The starting design is a helical minibinder of 94 residues, and its target is a cupin from Pseudonocardiales. All structures and outcomes here are computed predictions, untested by experiment.

Target sequence: MYTVTTDDQSQQQVDALPAEALAPFAEARATLEVAPWNGAPYHKHRPDSPMRALTFGPAGQGDIVYLILDDRRRVDMLVVVWLS

Starting binder sequence: NLLAEILAQAKKLSKIKDPDEIAREVQKLTSLARKILNADLSDEISEDFRDDLKDLARDFIAASKNLGDDEEDIRRMRRFGLRFVRILLVIRKQ

The binder's fourth helix lies across the target's strands, meeting Val65, Leu78, Val79 and Val81, and also reaches loop residues such as Leu83. Its third helix faces the target loop carrying Tyr42, His43 and Arg46. Each trial makes a swap in the parent, the best design so far.

Problem 1. Binder Arg86, in the fourth helix, forms a salt bridge with target Asp63 and touches Val65 and Val81. What does p.Arg86Ile do?

Solution. The variant is predicted to bind more tightly and becomes the parent. Ile86 rests on target Val79 and Val81, while binder Phe49 picks up target Met51. A nonpolar side chain probably suits this valine-rich surface well enough to outweigh the lost salt bridge.

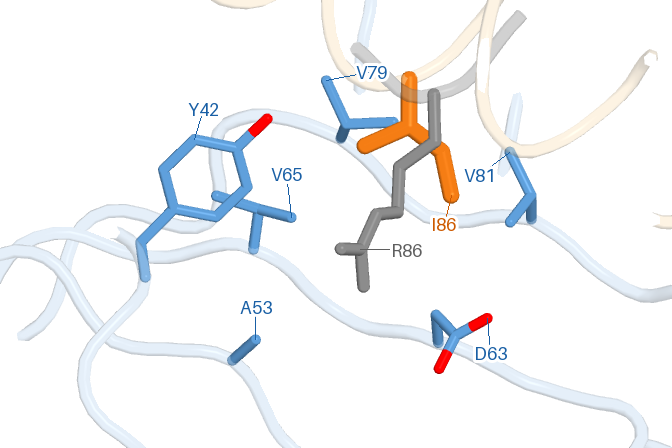
The swap p.Arg86Ile near target Asp63, Val65, Val79 and Val81, with the old side chain gray, the new one orange and target residues blue. Throughout, dashed lines are the polar contacts of just the one model drawn; only those that persist from model to model count as bonds in the text.

Problem 2. Binder Arg79, in the same helix, leans on target Leu83. How does p.Arg79Lys fare?

Solution. It scores level with the parent and is not kept. Lysine also meets Leu83, suggesting that either long, positive side chain serves.

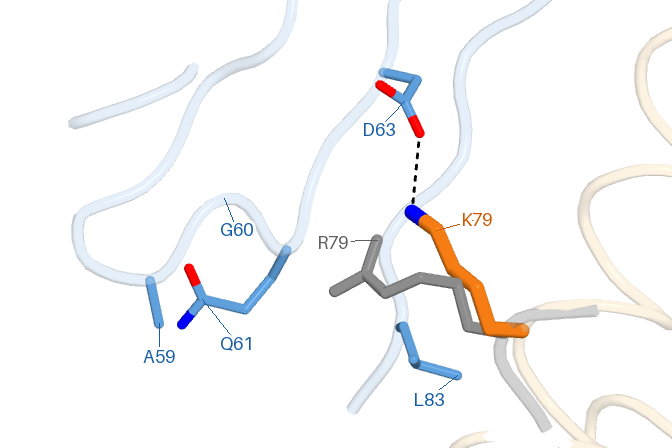
The swap p.Arg79Lys near target Gly60, Asp63 and Leu83.

Problem 3. Near the binder's C-terminus, Lys93 forms a salt bridge with target Asp7, hydrogen-bonds to Gln9 and the Leu78 backbone, and touches both Gln9 and Leu78. What follows from p.Lys93Tyr?

Solution. Predicted binding is about the same, so the parent stays. Tyrosine hydrogen-bonds to Asp7, Gln9 and the Leu78 backbone, which may make up for the missing charge.

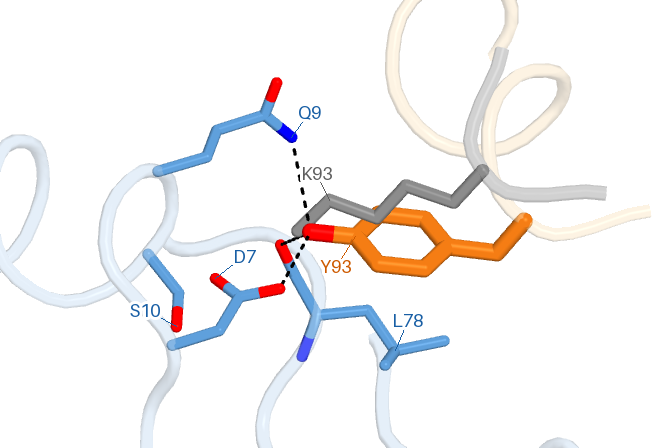
The swap p.Lys93Tyr near target Asp7, Gln9 and Leu78.

Problem 4. Binder Leu82, in the fourth helix, sits against target Val81 and Leu83. What is the effect of p.Leu82Gly?

Solution. The swap is predicted to destabilize the complex greatly and is dropped. Glycine only grazes Leu83, and binder Arg75 loses its hold on target Leu83 and Ser84. Removing the side chain likely empties a hydrophobic contact and may also loosen the helix.

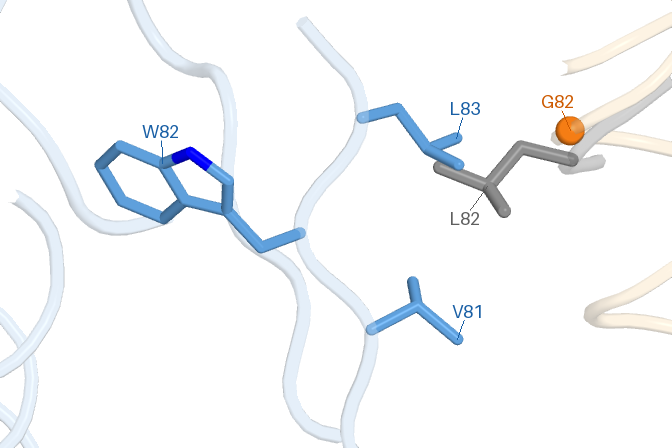
The swap p.Leu82Gly near target Val81, Trp82 and Leu83.

Problem 5. Binder Ile87, also in the fourth helix, only brushes target Tyr42. How does p.Ile87Lys compare?

Solution. It comes out ahead in the prediction and is the new parent. Lys87 lies against Tyr42, and binder Val90 now meets that ring too. A flexible side chain with a polar tip may suit this spot better than a branched, nonpolar one.

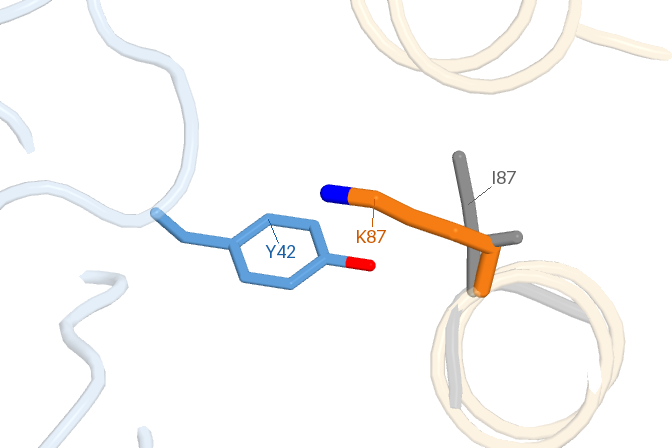
The swap p.Ile87Lys beside target Tyr42.

Problem 6. In this parent, binder Arg79 touches target Leu83 and hydrogen-bonds to the Gly60 backbone. What does p.Arg79Lys do here?

Solution. The prediction hardly moves, and arginine stays. Lysine keeps both interactions and adds a salt bridge to target Asp63. That brings no evident gain, perhaps because water competes for the charges.

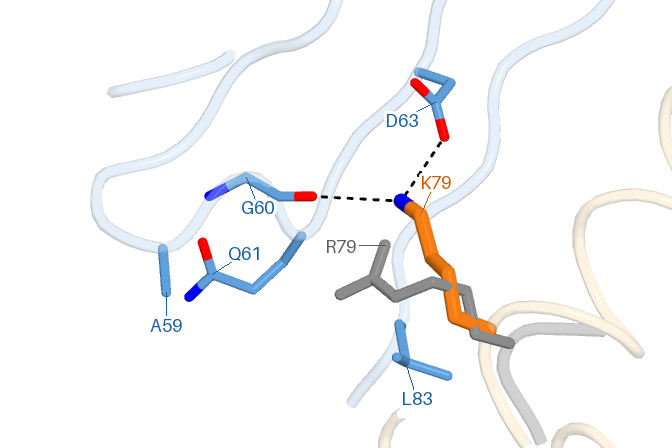
The swap p.Arg79Lys near target Gly60, Asp63 and Leu83.

Problem 7. Binder Lys87 rests on target Tyr42. What happens with p.Lys87Gln?

Solution. The variant is expected to bind about as well and is not adopted. Glutamine makes only faint contact with Tyr42, so that contact alone does not explain lysine's advantage over isoleucine. Polarity may matter more than charge here.

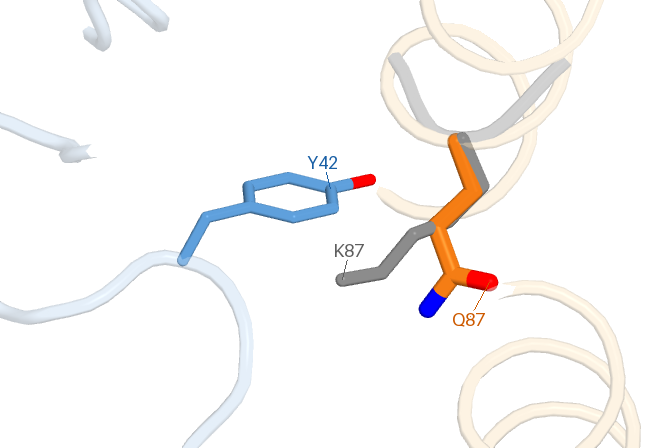
The swap p.Lys87Gln beside target Tyr42.

Problem 8. Binder Arg34, in the second helix, has no lasting contact with the target. What comes of reversing its charge with p.Arg34Glu?

Solution. It scores on a par with the parent, which is retained. Glutamate also stays clear of the target, presumably too far away for its charge to matter.

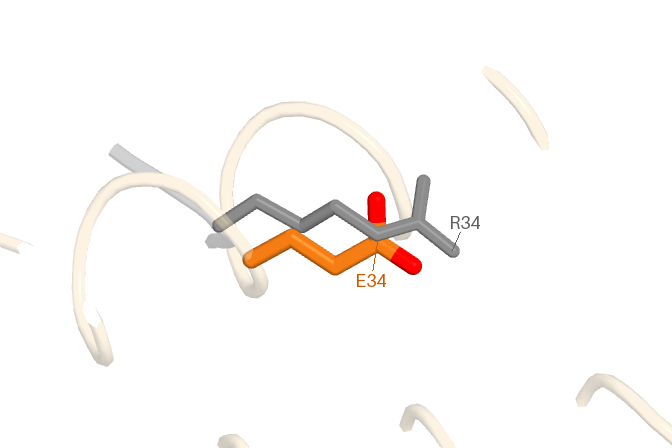
The swap p.Arg34Glu, with no target residue near enough to be drawn.

Problem 9. Binder Leu89, in the fourth helix, contacts target Val79. How does p.Leu89Trp fare?

Solution. Predicted binding is essentially unchanged, so leucine remains. Tryptophan spreads over target Gln13, Val79 and Val81. There seems to be room for the ring, but the wider contact earns nothing.

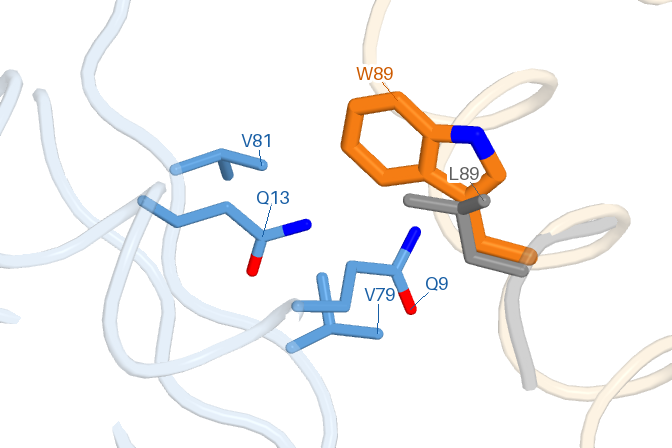
The swap p.Leu89Trp near target Gln13, Val79 and Val81.

Problem 10. Binder Val90, in the fourth helix, nestles against target Tyr42 and Val65. What does p.Val90Leu do?

Solution. The variant is expected to be a much weaker binder and is discarded. Leucine reaches Leu78 and Val79 as well, while binder Lys87 trades its packing against Tyr42 for a hydrogen bond. The added contacts do not explain the drop, though a longer side chain may disturb a close fit.

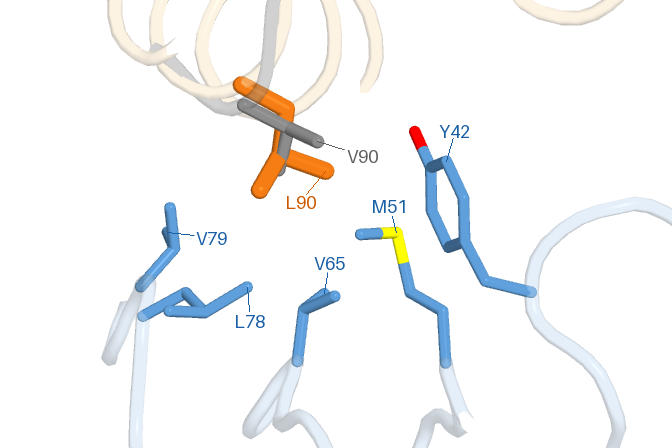
The swap p.Val90Leu near target Tyr42, Val65, Leu78 and Val79.

Problem 11. With binder Val90 still against target Tyr42 and Val65, what follows from p.Val90Ala?

Solution. It scores far below the parent and is set aside. The prediction gives no reliable placement, so its contacts cannot be read. Alanine may be too small to fill the space valine occupies.

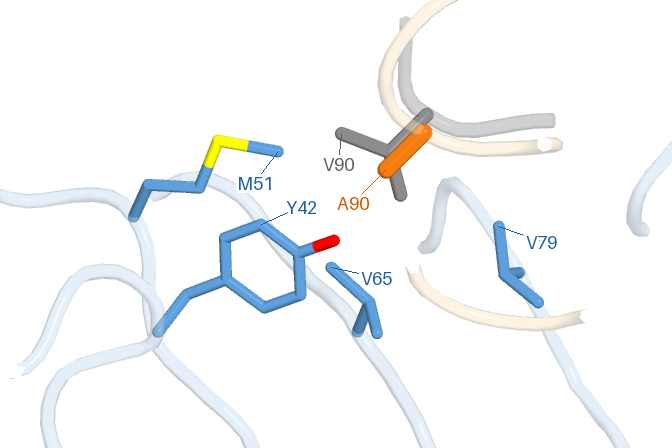
The swap p.Val90Ala near target Tyr42, Met51, Val65 and Val79.

Problem 12. At that same site by target Tyr42 and Val65, how does the binder swap p.Val90Trp compare?

Solution. It is predicted to bind far more weakly, and valine stays. Again the binder's position is uncertain. With smaller and larger replacements both faring badly, the site appears selective for valine's size and shape.

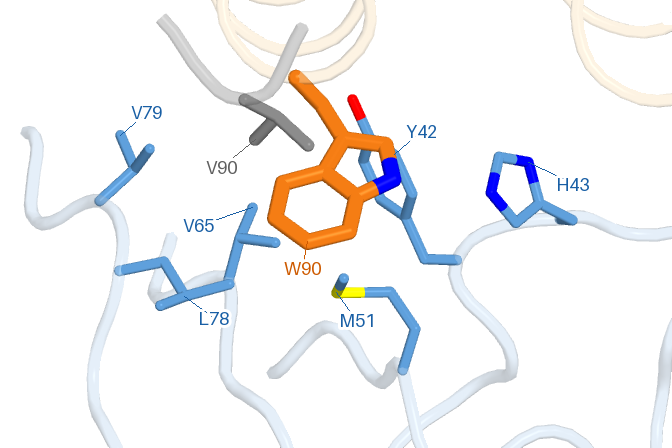
The swap p.Val90Trp near target Tyr42, Met51, Val65 and Val79.

Problem 13. Binder Arg75, early in the fourth helix, touches target Leu83. What is the effect of p.Arg75His?

Solution. The two designs come out about even in the prediction, and the parent stands. Histidine scarcely reaches Leu83, suggesting that this contact contributes little.

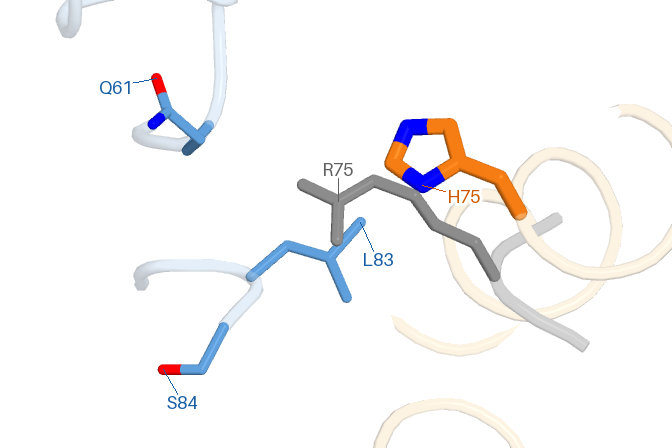
The swap p.Arg75His near target Gln61, Leu83 and Ser84.

Problem 14. What happens when p.Arg75Tyr replaces that same binder arginine against target Leu83?

Solution. It scores much like the parent and is not carried forward. Tyrosine keeps the Leu83 contact, and the position seems to need neither a positive charge nor a particular shape.

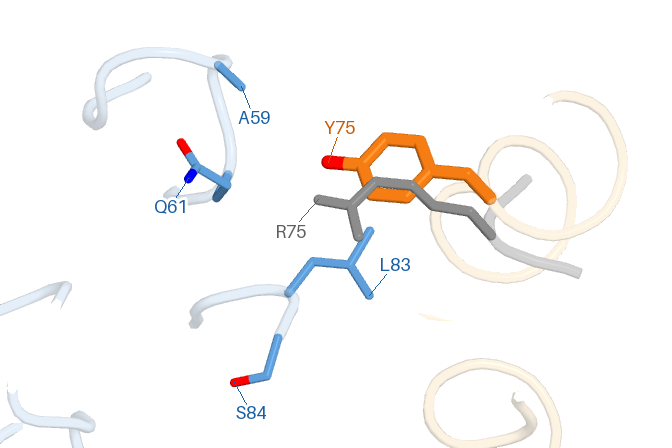
The swap p.Arg75Tyr near target Gln61, Leu83 and Ser84.

Problem 15. Binder Ile86 now lies against target Asp63 and Val81. What does p.Ile86Thr do?

Solution. The swap is predicted to destabilize the complex, so isoleucine stays. Threonine only skims target Tyr42, Val65, Val79 and Val81, and binder Lys93 loses its hydrogen bond to the Leu78 backbone. Smaller and more polar, threonine probably covers the valines less well.

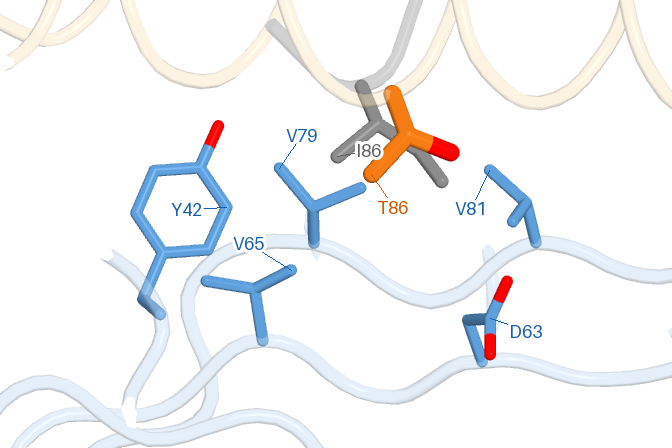
The swap p.Ile86Thr near target Tyr42, Asp63, Val65, Val79 and Val81.

Problem 16. Binder Asp48, in the third helix, touches target His43 and Arg46 and forms a salt bridge with the latter. How does p.Asp48Glu fare?

Solution. It comes out behind in the prediction and is dropped. Glutamate keeps those contacts, so they do not explain the result. Binder Arg78 loses its hydrogen bond to the target's Ser84 backbone, hinting that the extra length may shift the binder.

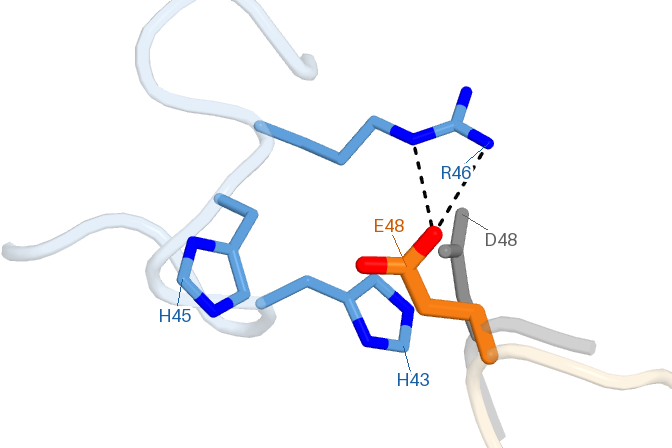
The swap p.Asp48Glu near target His43, His45 and Arg46.

Problem 17. Binder Phe49, in the third helix, contacts target Tyr42, His43 and Met51. What follows from p.Phe49Ile?

Solution. The variant scores far below the parent and is not kept. Isoleucine retains only a glancing contact with His43, and binder Asp48 loses touch with that histidine. The broad aromatic ring likely spans this site in a way isoleucine cannot.

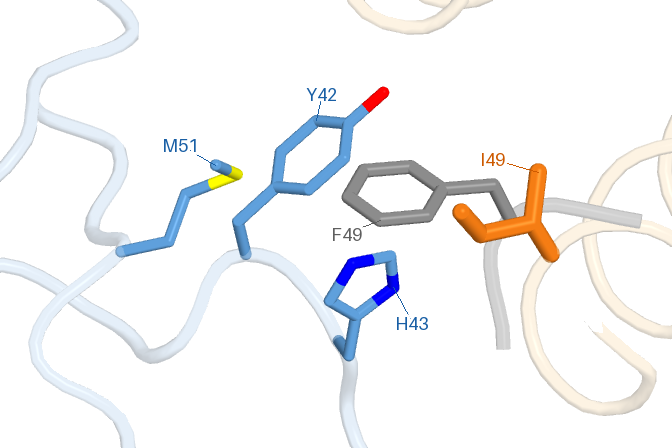
The swap p.Phe49Ile near target Tyr42, His43 and Met51.

The best design overall carries p.Arg86Ile/p.Ile87Lys. It is expected to be a stronger binder than the starting design, and its interface is predicted with confidence.

Final binder sequence: NLLAEILAQAKKLSKIKDPDEIAREVQKLTSLARKILNADLSDEISEDFRDDLKDLARDFIAASKNLGDDEEDIRRMRRFGLRFVIKLLVIRKQ

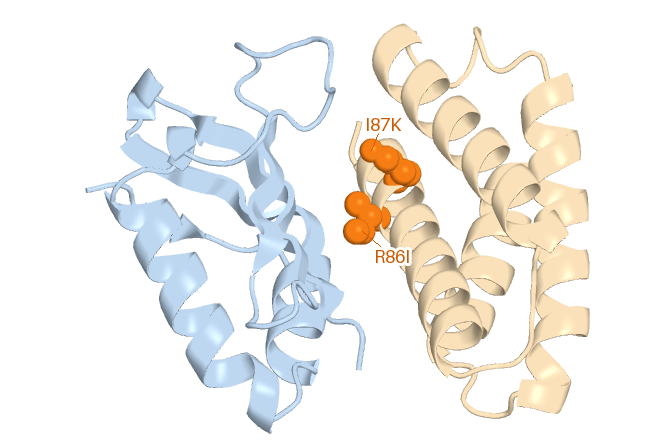
The whole final complex, with the target pale blue, the binder pale orange and the side chains that differ from the start as orange spheres.

Against this target, the predictions favor well-fitted nonpolar side chains on the binder's fourth helix: leucine at 82 against target Val81 and Leu83, isoleucine at 86 by Val81, and valine at 90 against Tyr42 and Val65. On the third helix they favor aromatic Phe49 against target Tyr42, His43 and Met51, and the short acid Asp48 paired with Arg46. Binder position 87 does well with a flexible polar residue, lysine or glutamine, while positions 34, 75, 79, 89 and 93 tolerate the swaps tried.

The predictions argue against removing the side chain at binder position 82, resizing Val90, replacing the ring at 49 with isoleucine, lengthening the acid at 48, or placing arginine or threonine at 86. An added contact or salt bridge does not by itself bring tighter predicted binding.